# Tuning a minibinder against a DUF7661 protein

The target is a bacterial DUF7661 domain-containing protein.

Target sequence: MEKYRFNVFGRIIAIERAQAQWRCFNVGADGKRAPALLAIPCDVTHAELAQYLYDIYHESAAASDQDIFEITPGTTNPSPRSSS

Starting binder: SEEERIRREIIEVLRAIEEEELRFIRFLLKAAAGEESEATRRRGITVERQRRIYEFQINFLINKLIELLEELQ

Modelled complex:
């Protein structure tokens, strides 16, 4: 099952692909999630999700220094190939 | 109770509908006044794209509202 998480100006939105549809959830600070009142058309691809969220919420970007980006598990930042 | 939960969800959906309408109206007013935000201009967000997003979201919210009202019957 495709499961993704996005930072949307400090809020965490979980987005899952199930039955050829996107399901969206708000993830609280305690890690519990509830269905979000957000729908994403089924023809939006994973690669387009961040842009679609931005196009919905873009007016909030003018008032915030936070952005919209996908949160990836197991980030590559702490994986030094060398001694670093 | 279950009925109280459904009523709370109905209120949340109605507020979301109002918020979506206001967001779209504000976008349209800024576009008509030539006062697009920098984010809008930088991304090339068009009135047509915003209209399609608004329509899809409103349709989803209206269908959700109908489902909740049917659960109260």
């Amino acid at each position: 099952m495709e499961k993704y998480r996005f930072n949307v100006f400090g809020r965490i939105i979980a987005i899952e692909r199930a039955q050829a549809q996107w399901r969206c959830f708000n993830v609280g600070a305690d890690g519990k999630r509830a269905p979000a009142l957000l729908a994403i058309p089924c023809d939006v691809t994973h690669a387009e999700l961040a842009q679609y969220l931005y196009d919905i919420y873009h007016e909030s970007a003018a008032a915030s220094d936070q952005d919209i980006f996908e949160i990836t598990p197991g980030t590559t930042n702490p994986s030094p190939r060398s001694s670093s | 109770s279950e009925e109280e939960r459904i009523r709370r969800e109905i209120i949340e959906v109605l507020r979301a509908i109002e918020e979506e309408e206001l967001r779209f109206i504000r976008f349209l007013l800024k576009a008509a006044a030539g006062e697009e935000s920098e984010a809008t201009r930088r991304r090339g967000i068009t009135v047509e794209r915003q209209r399609r997003i608004y329509e899809f979201q409103i349709n989803f919210l209206i269908n959700k509202l109908i489902e909740l009202l049917e659960e109260l019957q």

Every structure here, and every rise, fall or lack of change in affinity, is computed rather than measured.

## Variant 1

With F27->Q and F56->L in the binder, predicted affinity falls steeply. In helix 1, Q27 gives up the ring's packing against target H58 and hydrogen-bonds to target E59. In helix 3, F56 rests on target A39, I40 and P41, whereas leucine only grazes that patch. Either loss could matter, and the starting design remains the reference.

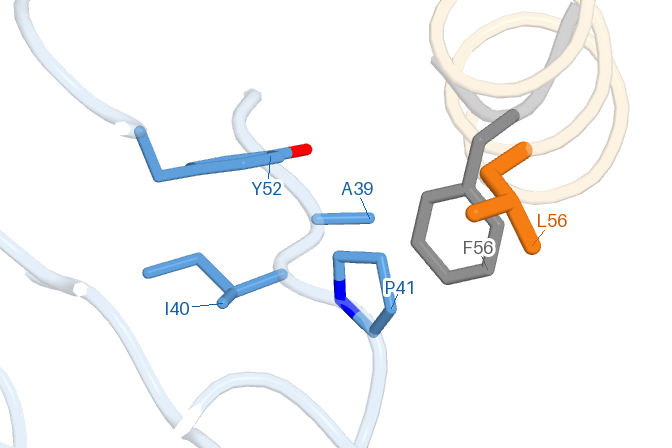
F56->L beside target A39, I40, P41 and Y52, with the old side chain gray, the new one orange and target residues blue. Throughout, dashed lines are the polar contacts of just the one model drawn; the text goes by what most predictions agree on, which may be fewer bonds.

## Variant 2

The swaps S37->P, I45->V and I53->V raise predicted affinity. P37 has no lasting target contact, though proline may stiffen its loop. Loop residue V45 keeps target Y54 and H58, and V53 in helix 3 keeps target Y52. Both stop packing on target D55, possibly sparing its charge a greasy neighbor. Binder R26 and R43 also gain salt bridges to target E59 and D67, respectively. No swap can be credited alone; all three enter the reference.

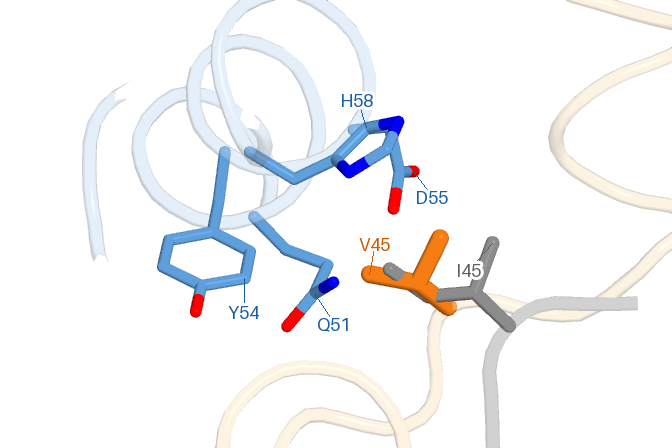
I45->V among target Q51, Y54, D55 and H58.

## Variant 3

Adding E36->L and T40->V makes predicted affinity rise. Loop position 36 has no stable target contact before or after. In helix 2, valine replaces threonine's hydroxyl with a methyl and settles against target H58, which binder F27 also regains. Closer nonpolar packing around that ring may explain the gain. Both swaps are carried forward.

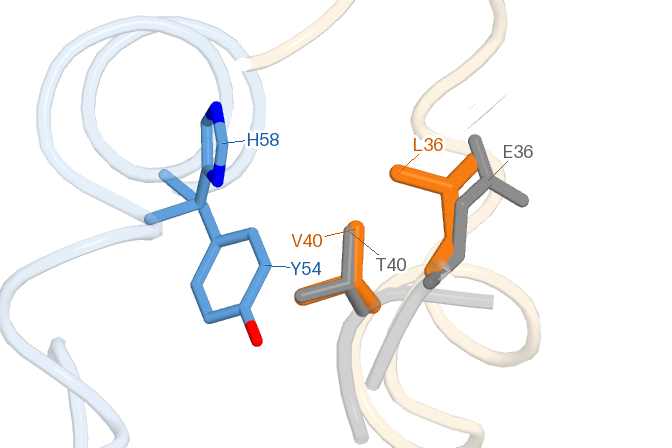
T40->V and E36->L with target Y54 and H58.

## Variant 4

Pairing A39->L with V45->E sends predicted affinity sharply down. Binder position 39, in helix 2, loses only a glancing contact, but E45 abandons valine's packing on target Y54 and H58. A carboxylate probably suits those rings poorly, especially near the target's acidic D55. Neither swap is kept.

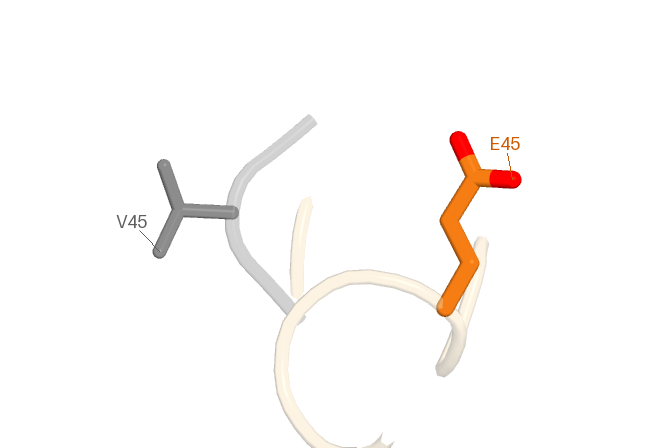
V45->E, with the old binder overlaid on the new pose and no target residue near enough to draw.

## Variant 5

Under F27->N, V40->L and R43->V, predicted affinity falls far below the reference. N27 and L40 merely brush target H58, where their predecessors both pack. V43, in helix 2, still meets target Q51 and Y54 but cannot form arginine's salt bridge to D67. Looser packing and the missing charge may both contribute.

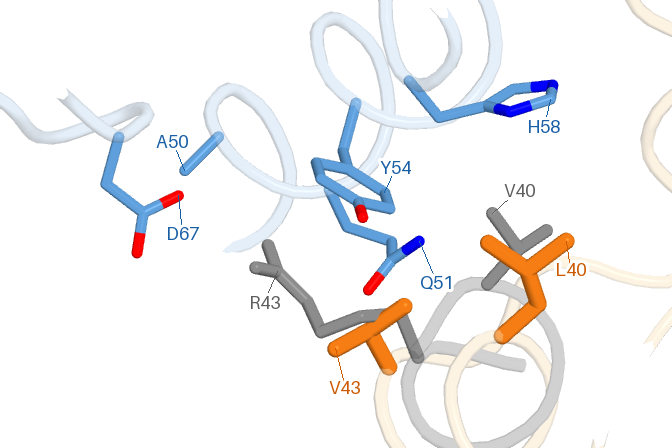
R43->V and V40->L near target Q51, Y54, H58 and D67.

## Variant 6

Together, R43->Q, Q50->R and Q57->M leave predicted affinity about level. Q43 exchanges the salt bridge to target D67 for further hydrogen bonding to Q51. In helix 3, R50 preserves the bond to the backbone of target D55, while M57 trades a bond to target A39 for packing on L38. These exchanges may balance out, and the reference stands.

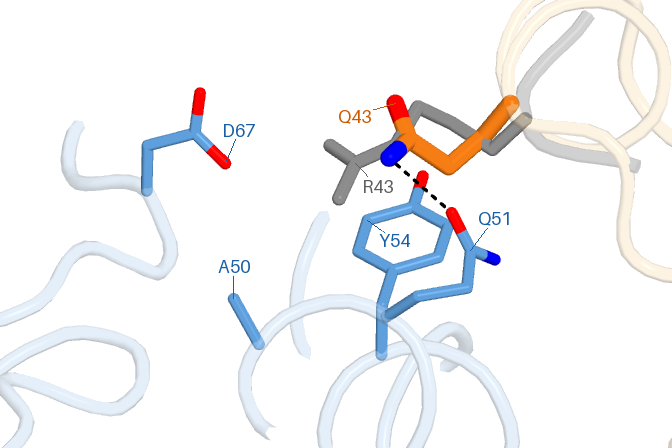
R43->Q alongside target A50, Q51, Y54 and D67.

## Variant 7

Combining V45->A, F56->W and F60->Y lowers predicted affinity. The larger helix 3 aromatics cover the same target stretch as before, L37 through P41. Alanine, however, no longer reaches target Y54 and H58. That lost packing is the likeliest cause, although a cost from the altered rings cannot be excluded.

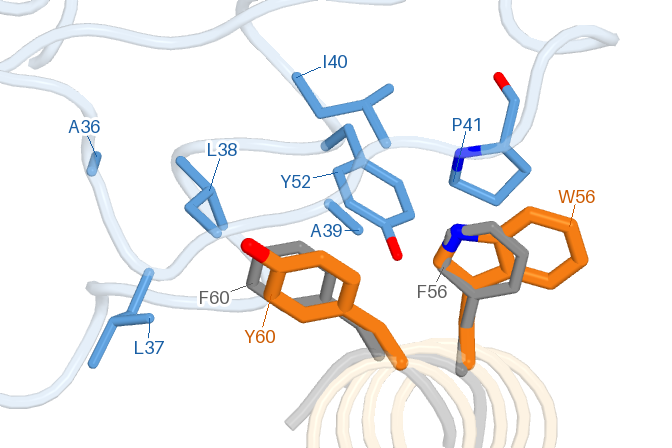
F56->W and F60->Y along target A36 through P41, with Y52.

## Variant 8

The swaps F27->L, R43->G and Q57->R bring a large fall in predicted affinity. L27 scarcely reaches target H58. Glycine retains the backbone hydrogen bond to target Q51 but has no side chain for Y54 or D67. R57 lies against target I56 instead of bonding to A39. With several sites disturbed, the cost cannot be assigned to one.

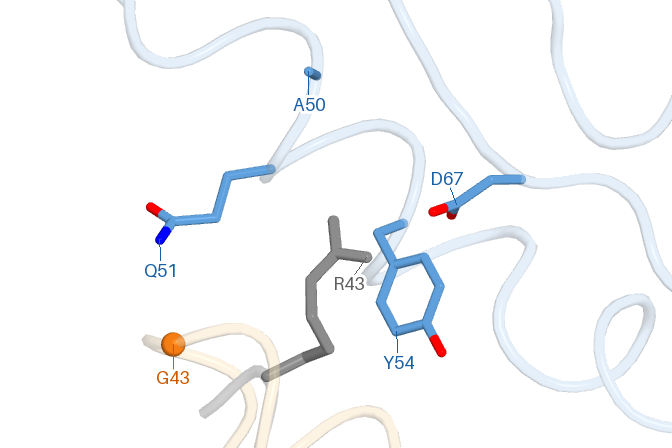
R43->G with target A50, Q51, Y54 and D67.

## Variant 9

After E12->Q and R43->H, predicted affinity holds steady. Position 12 in helix 1 only skims target L37 either way. H43 keeps the contacts with target Q51 and Y54 and hydrogen-bonds to Y54 and D67, suggesting that a polar ring can stand in for arginine. The reference is unchanged.

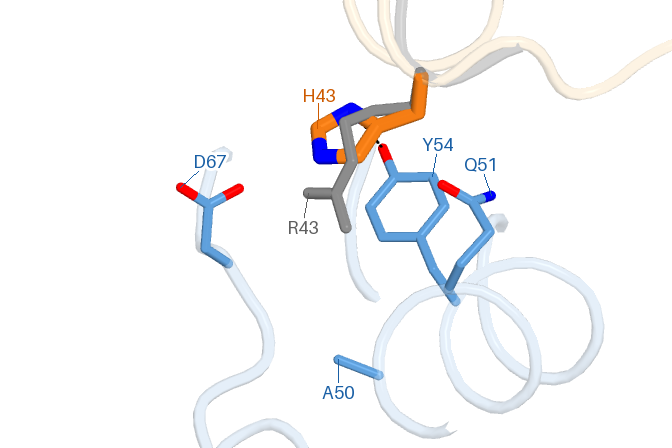
R43->H beside target A50, Q51, Y54 and D67.

## Variant 10

The helix 1 swaps V13->L and R23->V make little difference to predicted affinity. Leucine takes over valine's hydrophobic contact with target L37. V23 cannot supply arginine's hydrogen bond to the backbone of target I56 and leans on E59 instead, so that bond appears dispensable. Neither swap is adopted.

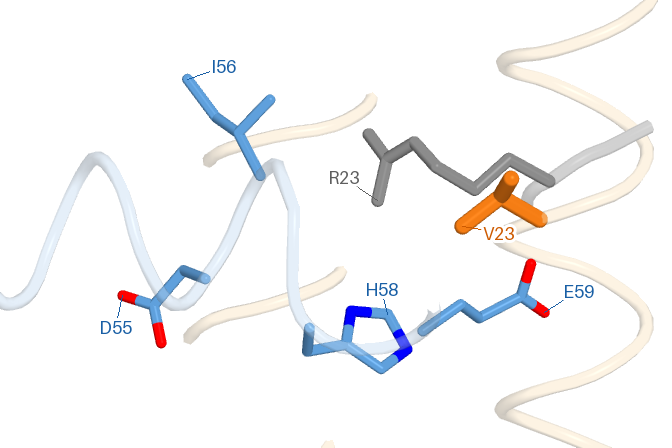
R23->V near target D55, I56, H58 and E59.

## Variant 11

With E21->I, F56->V and E70->R, predicted affinity stays close to the reference, which is retained. Binder positions 21 and 70 make no lasting target contact. V56 loses target I40 but still packs on A39 and P41, so a small branched side chain may suffice. A new salt bridge from binder R52 to target D43 could also compensate.

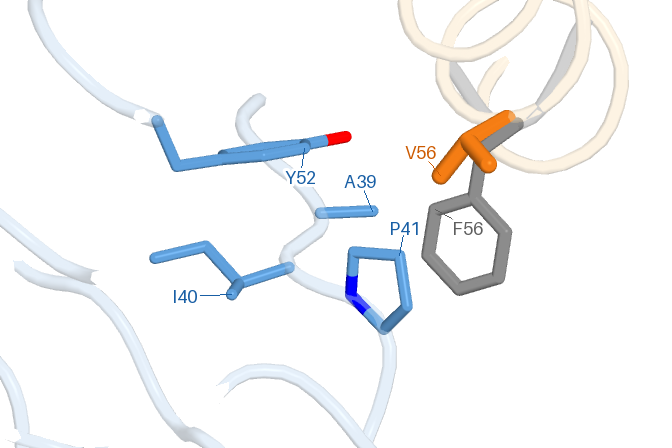
F56->V against target A39, I40, P41 and Y52.

## Variant 12

Combining E35->L with F56->V has a neutral effect on predicted affinity. Loop position 35 does not engage the target, and V56 again rests on target A39 and P41. The bridge from binder R52 to target D43 appears here too, leaving open whether valine needs that help. The reference stays.

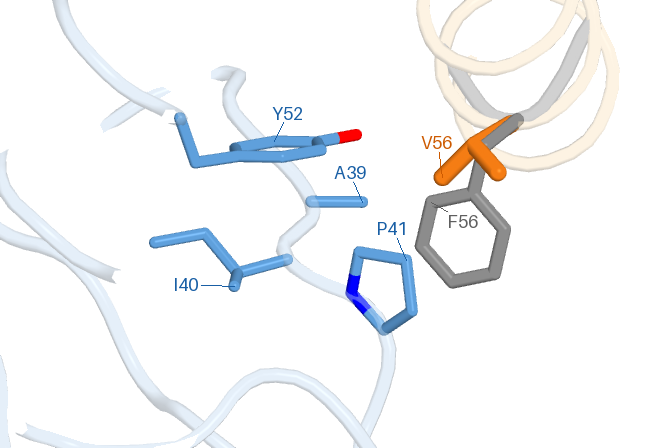
F56->V with target A39, I40, P41 and Y52.

## Variant 13

When A16->I accompanies V40->R, predicted affinity falls. I16, in helix 1, gains packing on target L37. R40 packs on target Y54 and hydrogen-bonds to H58, replacing valine's nonpolar contact with that histidine. The contacts do not readily explain the fall; partly burying a charge may cost more than the new bonds return.

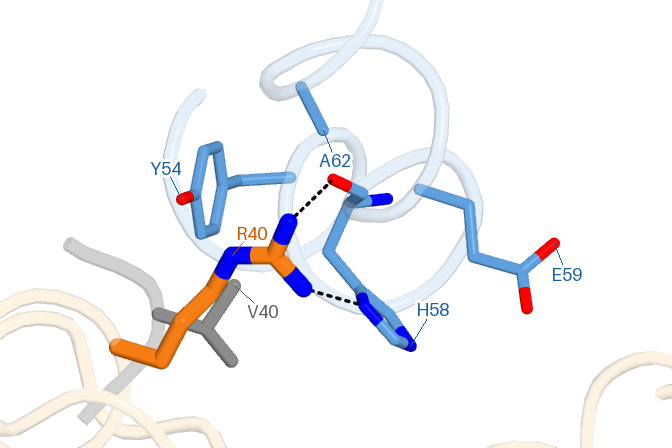
V40->R among target Y54, H58, E59 and A62.

## Variant 14

The pair A33->S and F56->V leaves predicted affinity essentially unchanged and is not kept. Position 33, in helix 1, forms no stable target contact. V56 holds target A39 and P41, this time without a new salt bridge from binder R52, which suggests that valine is adequate by itself.

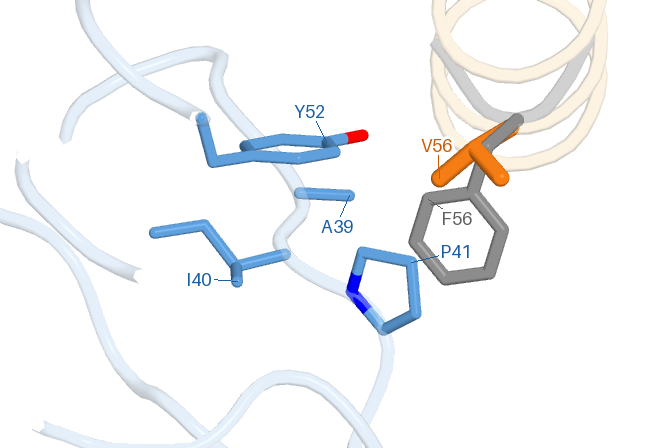
F56->V next to target A39, I40, P41 and Y52.

## Variant 15

With F27->Q, V53->I and L61->I, predicted affinity drops. Q27 hydrogen-bonds to target H58 and the nearby backbone, and I53 regains target D55 and I56. In helix 3, I61 loses leucine's contact with target L37. That loss, or the cost of stripping water from polar groups, may outweigh the added bonds.

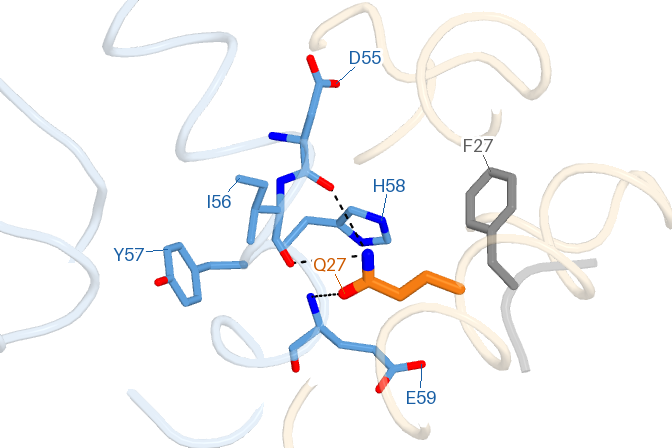
F27->Q beside target D55 through E59.

## Variant 16

When R23->S is paired with F56->V, predicted affinity hardly moves. In helix 1, the short serine hydrogen-bonds to target E59 in place of arginine's bond to the backbone of target I56, another sign that position 23 is adaptable. V56 once more packs on target A39 and P41 without reaching I40. Binder R52 gains packing on target P41 and a salt bridge to target D43, which may offset any loss. Neither swap enters the reference.

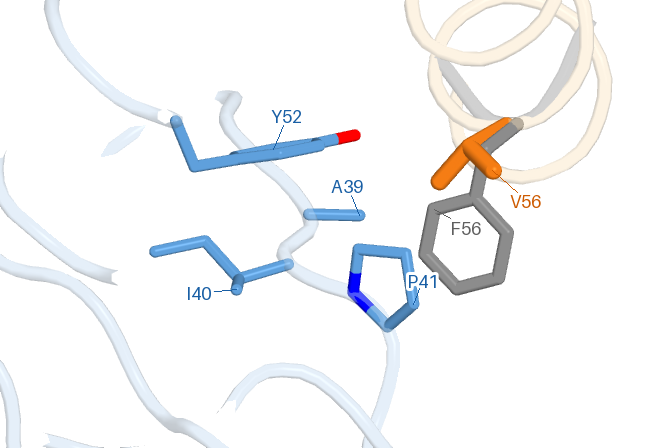
F56->V alongside target A39, I40, P41 and Y52.

## What the target wants from a binder

The best design is variant 3, carrying E36->L, S37->P, T40->V, I45->V and I53->V. Its predicted affinity is far above that of the starting binder, and its interface is modelled with confidence.

Final sequence: SEEERIRREIIEVLRAIEEEELRFIRFLLKAAAGELPEAVRRRGVTVERQRRVYEFQINFLINKLIELLEELQ

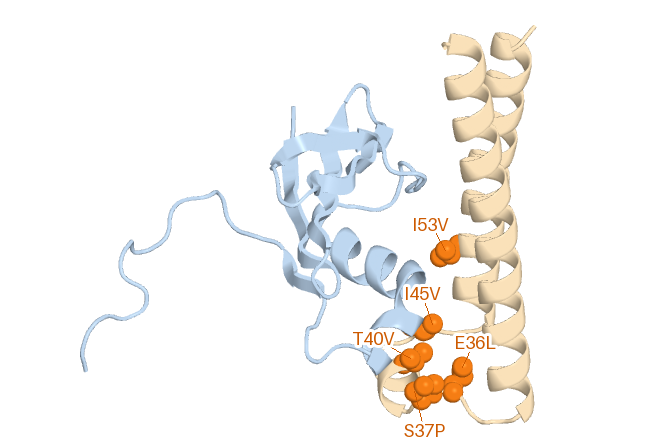
The final complex, with the target pale blue, the binder pale orange and side chains that differ from the start as orange spheres.

The predictions favor nonpolar packing around target Y54 and H58, supplied by an aromatic at binder position 27 and compact valines at 40 and 45. Every variant that replaces F27, V40 or V45 loses predicted affinity, though always alongside other swaps.

Along target L37 through P41, they favor hydrophobic side chains at binder positions 13, 56, 60 and 61, with valine serving about as well as phenylalanine at 56. Binder V53 adds packing on target Y52.

The polar contacts look more adaptable. Binder position 43 accepts arginine, glutamine or histidine, each able to pack on target Y54 while making polar contacts, and positions 23, 50 and 57 tolerate some change. Binder R26 and R49 pair with target E59 and D55, respectively, but their importance is untested.

The predictions argue against placing a charge at binder position 40 or 45, shrinking 45 to alanine, or removing the ring at 27, even where new hydrogen bonds appear in exchange.